# Shaping a nanobody against the Acetobacter CI repressor

The nanobody covers a mostly helical surface of the CI repressor from Acetobacter, where leucines, alanines and a phenylalanine lie among charged glutamates and arginines. All structures and binding outcomes here are computed, and none has been measured.

Target sequence: MKTVHEIIAEMGGTRKAARLLSLPPSTVQSWKAKGRIPAERVLEIEAASGIDRACLRPDLFGDEQKVNEGIAA

Starting nanobody: QVKLEESGGGLVQAGGSLRLSCAASGSTFNIYLMGWFRQAPGKEREFVADINLRSGRTYYADSVKGRFTIYRDNYKNTVYLQMNSLKPEDTAVYYCNAVVRFRFPSYWGQGTQVTVSS

This is the structural model for those sequences.
């Protein structure tokens, strides 16, 4: 449920995230503008940040949409 | 550094099976995850499956769950993707990916073509 902005902030901001991933800062900025992290970056961002892949791309990895209920646990 | 070498791709009829291999060499000690992505012409690269090399835990894209199985050979730093019940929509170049914790970018193979004819 984190926005791309929040994800990049947790990695230390745009410039630090770009350094960590060996990418130009403009590439990371484009993810923020699109609101979407590319699928091929999800596994390494998970490894770098500790943010679960289901949070990074819930459309690809998450199961939360199949059960919206606040089913306790 | 890590080098990844994919093999096992080819042409197969719908309903058939293939096994892809990804052999890792070099500084493989710290590889955390190995997995597979695929890319069809004109489409974005998509996740297929991965395995955590410490825990053995696996994860599959919904489109392949039940048909594909990822597993490893602990003795060879090799990961396999068994692909059963293949469909034409599985046609793509399949890329192996290895993630080393705290070292980026991750590593990619050069890809192996899988073509499923109807």
């Amino acid at each position: 449920m984190k926005t791309v902005h929040e994800i990049i902030a947790e990695m230390g901001g745009t410039r630090k995230a770009a350094r960590l991933l060996s990418l130009p800062p403009s590439t990371v900025q484009s993810w923020k503008a699109k609101g979407r992290i590319p699928a091929e970056r999800v596994l390494e961002i998970e490894a770098a940040s500790g943010i679960d892949r289901a949070c990074l791309r819930p459309d690809l990895f998450g199961d939360e949409q199949k059960v919206n209920e606040g089913i306790a646990a | 550094q890590v080098k990844l070498e994919e093999s096992g791709g080819g042409l197969v009829q719908a309903g058939g099976s293939l096994r892809l291999s990804c052999a890792a060499s070099g500084s493989t000690f710290n590889i955390y995850l190995m997995g597979w992505f695929r890319q069809a012409p004109g489409k974005e690269r998509e996740f297929v499956a991965d395995i955590n090399l410490r825990s053995g835990r696996t994860y599959y894209a919904d489109s392949v769950k039940g048909r594909f199985t990822i597993y490893r050979d602990n003795y060879k730093n090799t990961v396999y993707l068994q692909m059963n019940s293949l469909k034409p929509e599985d046609t793509a170049v399949y890329y192996c990916n290895a993630v080393v914790r705290f070292r980026f970018p991750s590593y990619w193979g050069q890809g192996t073509q899988v073509t499923v004819s109807s």

Residues are numbered sequentially along each chain, not by an antibody scheme. Each variant is made from the working design, the best one so far, and compared with it.

## 1. Position 32

The binder's Y32, in CDR1, rests against target A47. How does predicted affinity change with Y to F at position 32?

It holds about steady, and the working design keeps tyrosine. F32 still meets A47, although binder V99 loses its contact with target E44. The tyrosine hydroxyl appears to contribute little.

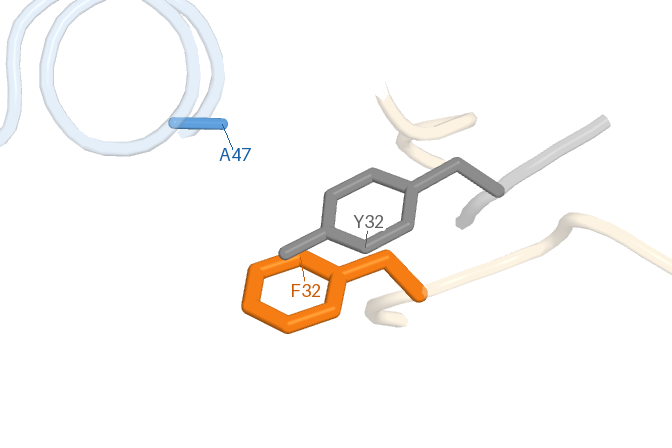
Y to F at position 32 beside target A47, with the old side chain gray, the new one orange and target residues blue. Only one of the repeated predictions is pictured each time, with dashes for its possible hydrogen bonds; some don't hold up in repeat predictions, and the text doesn't count them.

## 2. Positions 33 and 105

Binder L33 in CDR1 grazes target L43, E46 and R53, while P105 in CDR3 grazes target L21, S22, R41 and E44. Is L to R at position 33, with P to E at position 105, likely to harm binding?

Yes, it is likely very harmful, and neither replacement is kept. No reliable bound pose emerges. Both put charges at lightly contacting nonpolar positions, but their effects cannot be separated.

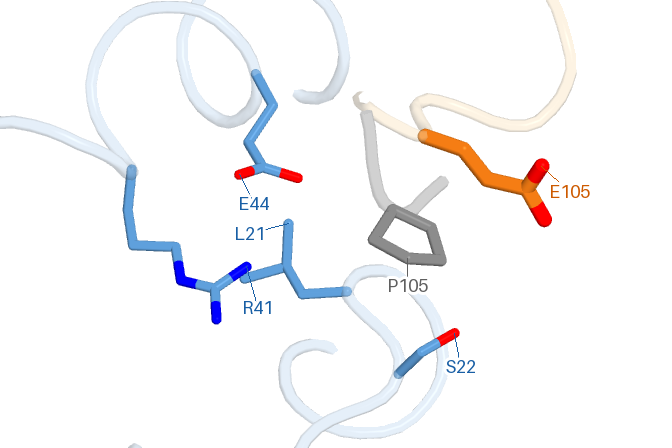
P to E at position 105, overlaid on the earlier pose near target L21, S22, R41 and E44.

## 3. Position 104

In CDR3, F104 lies against target L21, E44, A47 and A48, and its backbone hydrogen-bonds to target S22. How should F to I at position 104 rank against the working design?

It ranks lower in predicted binding and is dropped. The pose shifts: I104 keeps L21, E44 and A48 but loses A47 and the S22 bond, and binder V99 and S106 stop packing against target E44. A smaller, branched side chain probably covers this patch less well than a ring.

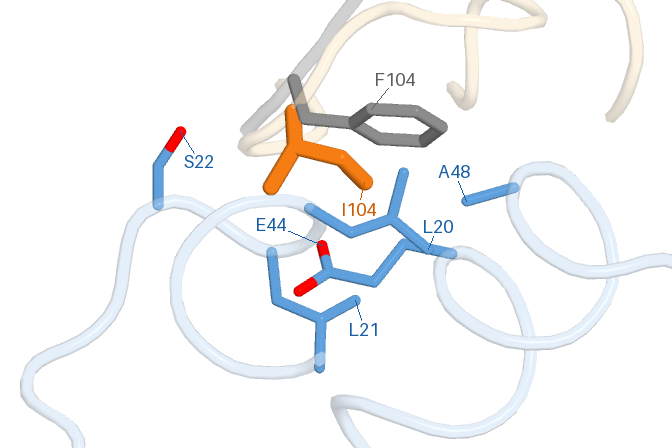
F to I at position 104 near target L21, S22, E44 and A48, with the old binder overlaid on the new pose.

## 4. Position 50

Framework residue D50 touches target L43 and forms a salt bridge with target R53. Does D to H at position 50 damage the interface?

Yes, binding likely suffers greatly, so aspartate stays. The variant cannot be placed on the target with confidence. Histidine is bulkier and lacks a negative charge, so it presumably cannot pair with the arginine as aspartate does.

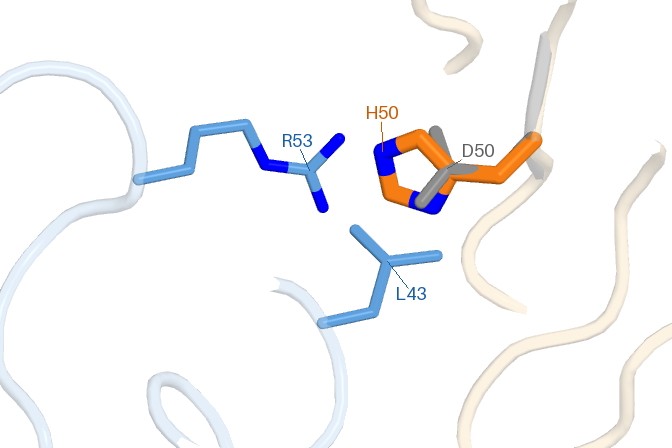
D to H at position 50, overlaid on the earlier pose beside target L43 and R53.

## 5. Position 106

S106 in CDR3 sits against target E44 and hydrogen-bonds to it through the binder's backbone. How would S to R at position 106 change engagement with the target?

It sharply weakens predicted engagement and is discarded. No dependable pose is found. Although arginine could attract a glutamate, it may be too large for such a close approach.

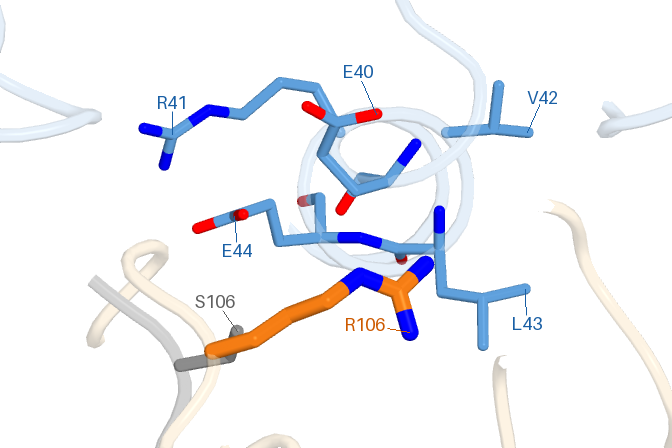
S to R at position 106, overlaid on the earlier pose along target E40 through E44.

## 6. Positions 59 and 99

Y59 in CDR2 contacts target R53 and F61 and hydrogen-bonds to the F61 backbone. V99 in CDR3 contacts target L43 and E44. Does Y to K at position 59, with V to R at position 99, give better predicted affinity?

No, predicted affinity is far poorer, and both are dropped. The bound arrangement is uncertain. Long, positive side chains may pack poorly here, though either replacement could be responsible.

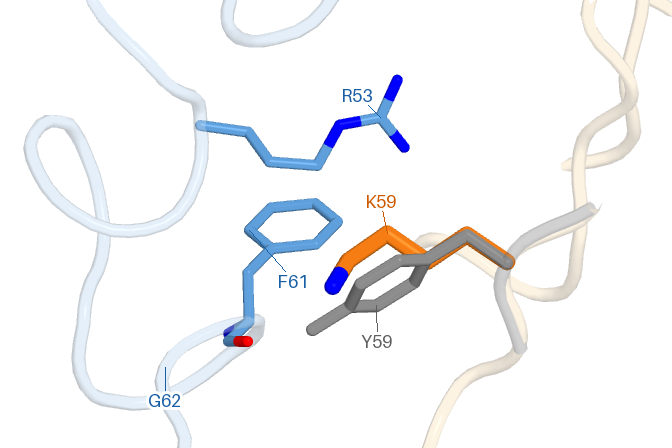
Y to K at position 59, overlaid on the earlier pose near target R53, F61 and G62.

## 7. Positions 101 and 104

R101 in CDR3 has no consistent target contact, whereas F104 covers target L21, E44, A47 and A48. What happens to predicted affinity with R to W at position 101 and F to R at position 104?

It falls steeply, and the working design stands. No trustworthy pose remains. Losing the ring at 104 is a plausible cause, but this pair alone cannot establish it.

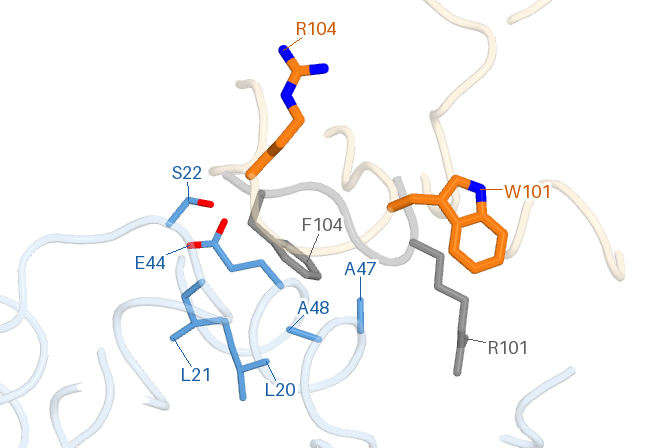
R to W at position 101 and F to R at position 104, with target L21, E44, A47 and A48.

## 8. Position 105

Binder P105 only brushes target L21, S22, R41 and E44. Is P to K at position 105 likely to harm binding?

Yes, it is likely harmful, so proline stays. K105 brushes only target E44. Binder F37 loses target E40, and binder F47 and D50 lose target L43. The binder's own E44 now touches target A39 and hydrogen-bonds to its backbone, but comes near the like-charged target E40. These scattered changes suggest that proline's rigidity helps CDR3 seat the whole binder.

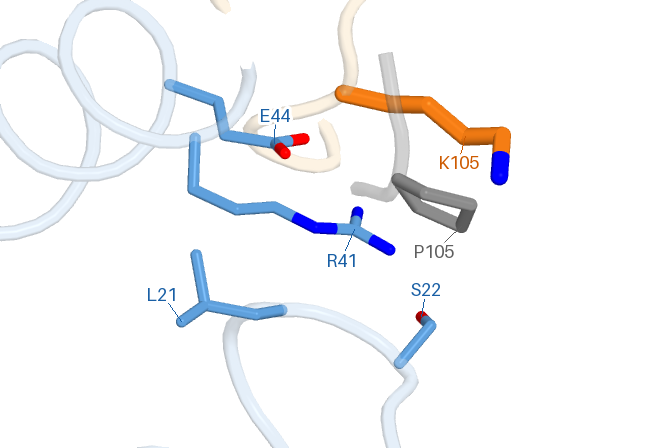
P to K at position 105, with target L21, S22, R41 and E44.

## 9. Position 104

The ring of binder F104 lies over target L21, E44, A47 and A48. Where should F to R at position 104, on its own, rank?

It ranks far below the working design in predicted binding and is set aside. No convincing pose appears, even with binder R101 intact. This largely nonpolar patch probably suits a ring much better than a charge, despite the nearby glutamate.

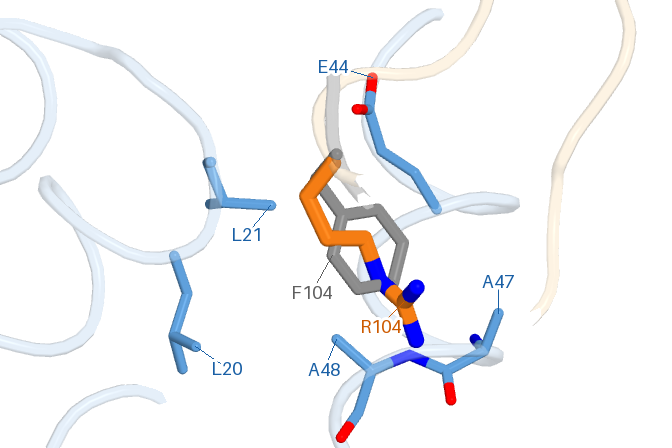
F to R at position 104, overlaid on the earlier pose near target L21, E44, A47 and A48.

## 10. Position 50

Binder D50 pairs with target R53 and leans on target L43. Does D to M at position 50 damage the interface?

Yes, binding likely suffers badly, and methionine is not kept. The complex cannot be modelled confidently. Methionine could in principle pack against leucine, but it offers arginine no strong polar partner, which may explain the loss.

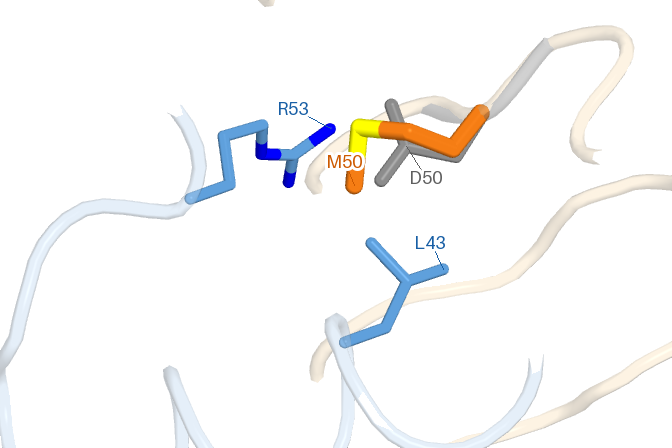
D to M at position 50, overlaid on the earlier pose beside target L43 and R53.

## 11. Position 105

Binder P105 makes only glancing contact with target L21, S22, R41 and E44. How would P to M at position 105 change engagement?

It greatly weakens predicted engagement and is discarded. There is no reliable pose to inspect. Since an uncharged replacement also fares poorly, proline's constraint on the backbone seems a likelier explanation than charge alone.

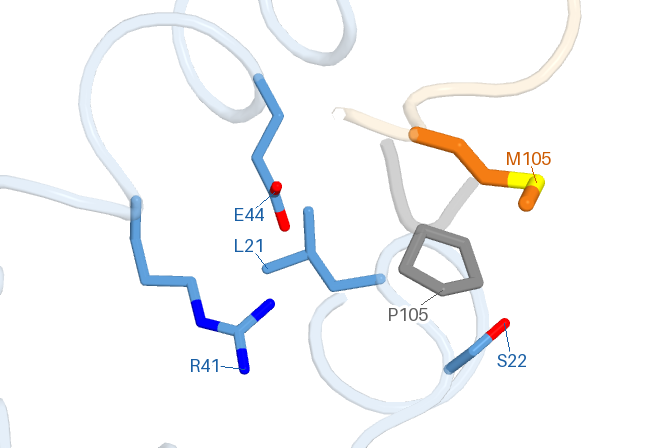
P to M at position 105, with target L21, S22, R41 and E44.

## 12. Positions 101 and 106

Binder R101 has no lasting target partner, while S106 touches and hydrogen-bonds to target E44. Does R to E at position 101, with S to D at position 106, improve predicted affinity?

No, predicted affinity is much poorer, and neither is carried forward. The pose is unresolved. Aspartate at 106 might repel target E44, although the charge reversal at 101 could also contribute.

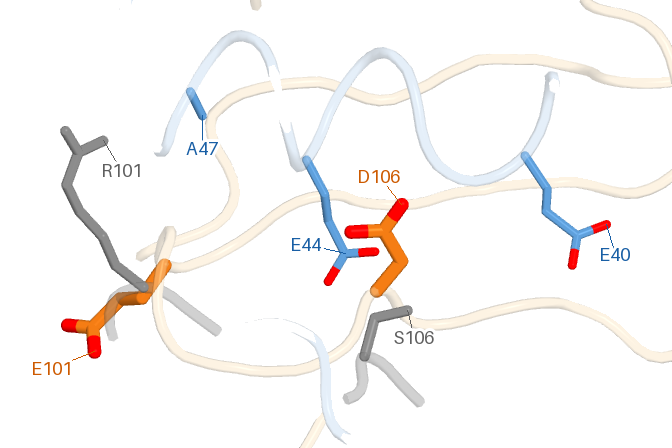
R to E at position 101 and S to D at position 106, with target E40, E44 and A47.

## 13. Position 50

Binder D50 contacts target L43 and makes the salt bridge to target R53. How does predicted affinity respond to D to S at position 50?

It falls, so aspartate remains. In a shifted pose, S50 hydrogen-bonds to R53 but loses the salt bridge and the L43 contact. Keeping a polar link may be why serine costs less than histidine or methionine.

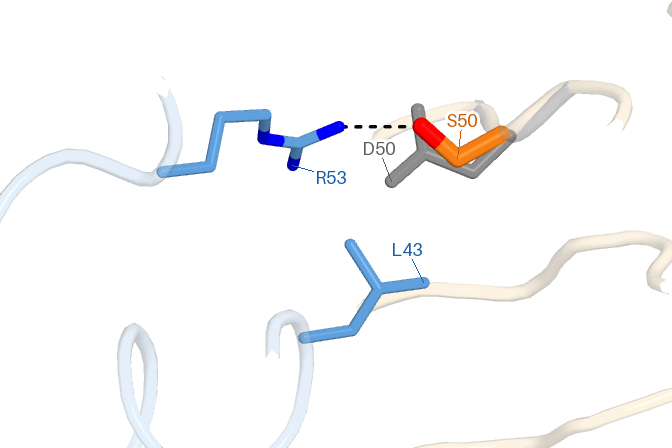
D to S at position 50 beside target L43 and R53, with the old binder overlaid on the new pose.

## 14. Position 99

Binder V99 nestles against target L43 and E44. Is V to T at position 99 likely to harm binding?

Yes, it is likely very harmful, and valine stays. T99 only skims target L43, E44 and A47, while binder L33 gains packing against target L43 and binder Y59 against target Q65. Threonine is close to valine in shape, so the likely cost is a hydroxyl where nonpolar packing is needed.

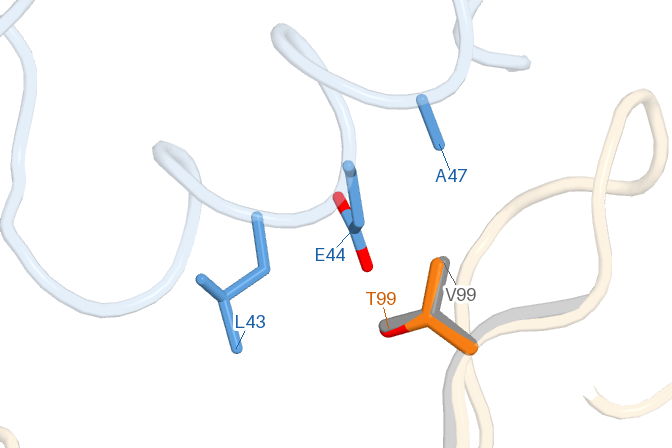
V to T at position 99 near target L43, E44 and A47, with the old binder overlaid on the new pose.

## 15. Positions 59 and 104

Binder Y59 touches target R53 and F61, hydrogen-bonding to the F61 backbone, and binder F104 covers target L21, E44, A47 and A48. How should Y to F at position 59, with F to Y at position 104, rank?

It ranks higher in predicted binding and becomes the working design. F59 keeps R53, gives up F61 and meets target Q65. Y104 retains the old packing and the backbone bond to target S22. Keeping both rings probably preserves the fit, but the contacts do not explain the gain, and neither replacement can be credited alone.

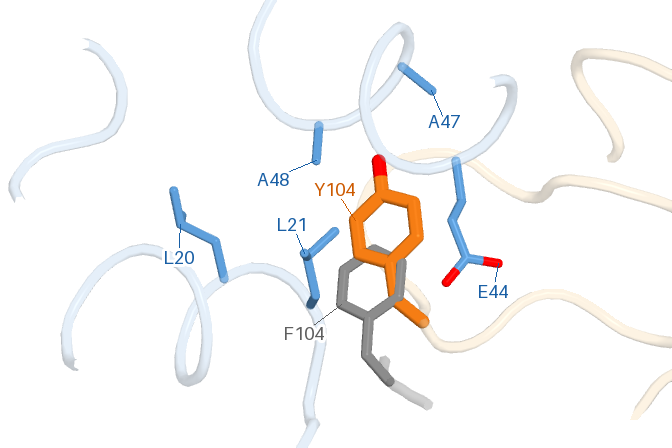
F to Y at position 104, with target L20, L21, E44, A47 and A48.

## 16. Position 32

In the working design, CDR1 residue Y32 still rests on target A47. Does Y to T at position 32 damage the interface?

No, it likely benefits binding, and T32 joins F59 and Y104 in the working design. T32 has no consistent target contact. Binder P105 gains packing against target L23, while binder Y104 loses target E44. Removing the ring may let CDR3 settle differently, an indirect effect.

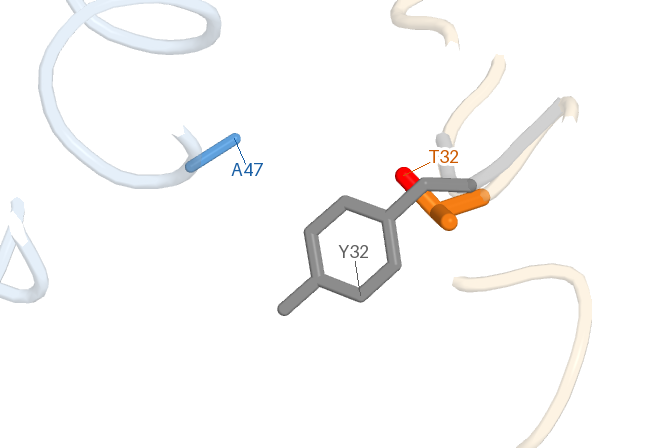
Y to T at position 32, with target A47.

## 17. Position 99

Binder V99 sits against target L43 and E44. How would V to F at position 99 change engagement?

It severely weakens predicted engagement and is dropped. No credible pose is obtained. Phenylalanine is nonpolar but probably too large; together with the threonine result, this suggests that both size and polarity matter here.

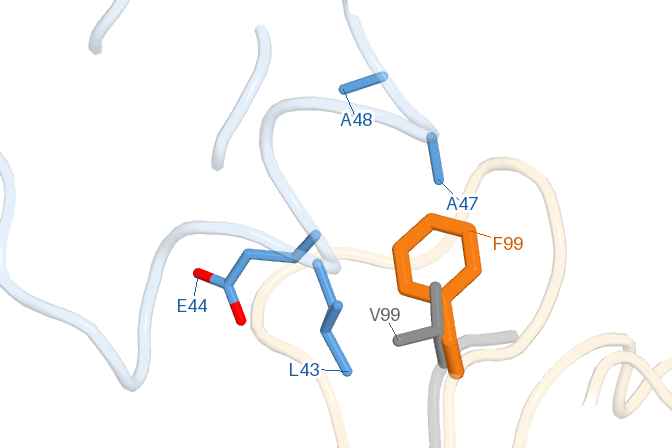
V to F at position 99, overlaid on the earlier pose near target L43, E44, A47 and A48.

## The resulting design

The best design carries Y to T at position 32, Y to F at position 59 and F to Y at position 104. Its predicted binding is far better than the starting nanobody's, and its interface is modelled with moderate confidence.

Final sequence: QVKLEESGGGLVQAGGSLRLSCAASGSTFNITLMGWFRQAPGKEREFVADINLRSGRTFYADSVKGRFTIYRDNYKNTVYLQMNSLKPEDTAVYYCNAVVRFRYPSYWGQGTQVTVSS

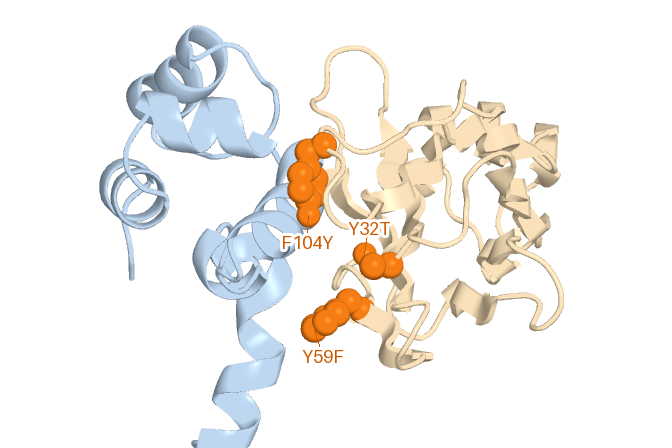
The final complex, with the target pale blue, the binder pale orange and side chains that differ from the start as orange spheres.

## What this target wants from a binder

In CDR3, the predictions favor a compact, nonpolar valine at 99 against target L43 and E44, and an aromatic ring at 104 over target L21, A47 and A48. They also favor proline at 105 beside target L23 and a small serine at 106 hydrogen-bonding to target E44.

Elsewhere, they favor aspartate at 50 paired with target R53, a ring at 59 against that same arginine, and threonine over a ring at 32. Binder F59 and Y104 are supported as a pair.

Framework positions that were never varied also carry the modelled interface. Binder F37, R45 and W108 contact target E40, and binder F37 and F47 cover target L43. Binder E44 and K65 form salt bridges with target R36 and E64, respectively.

The predictions argue against removing the charge at 50, adding bulk or polarity at 99, losing the ring at 104 or replacing the proline at 105. They also disfavor arginine at 104 or 106: a nearby target glutamate is not reason enough to add a positive charge.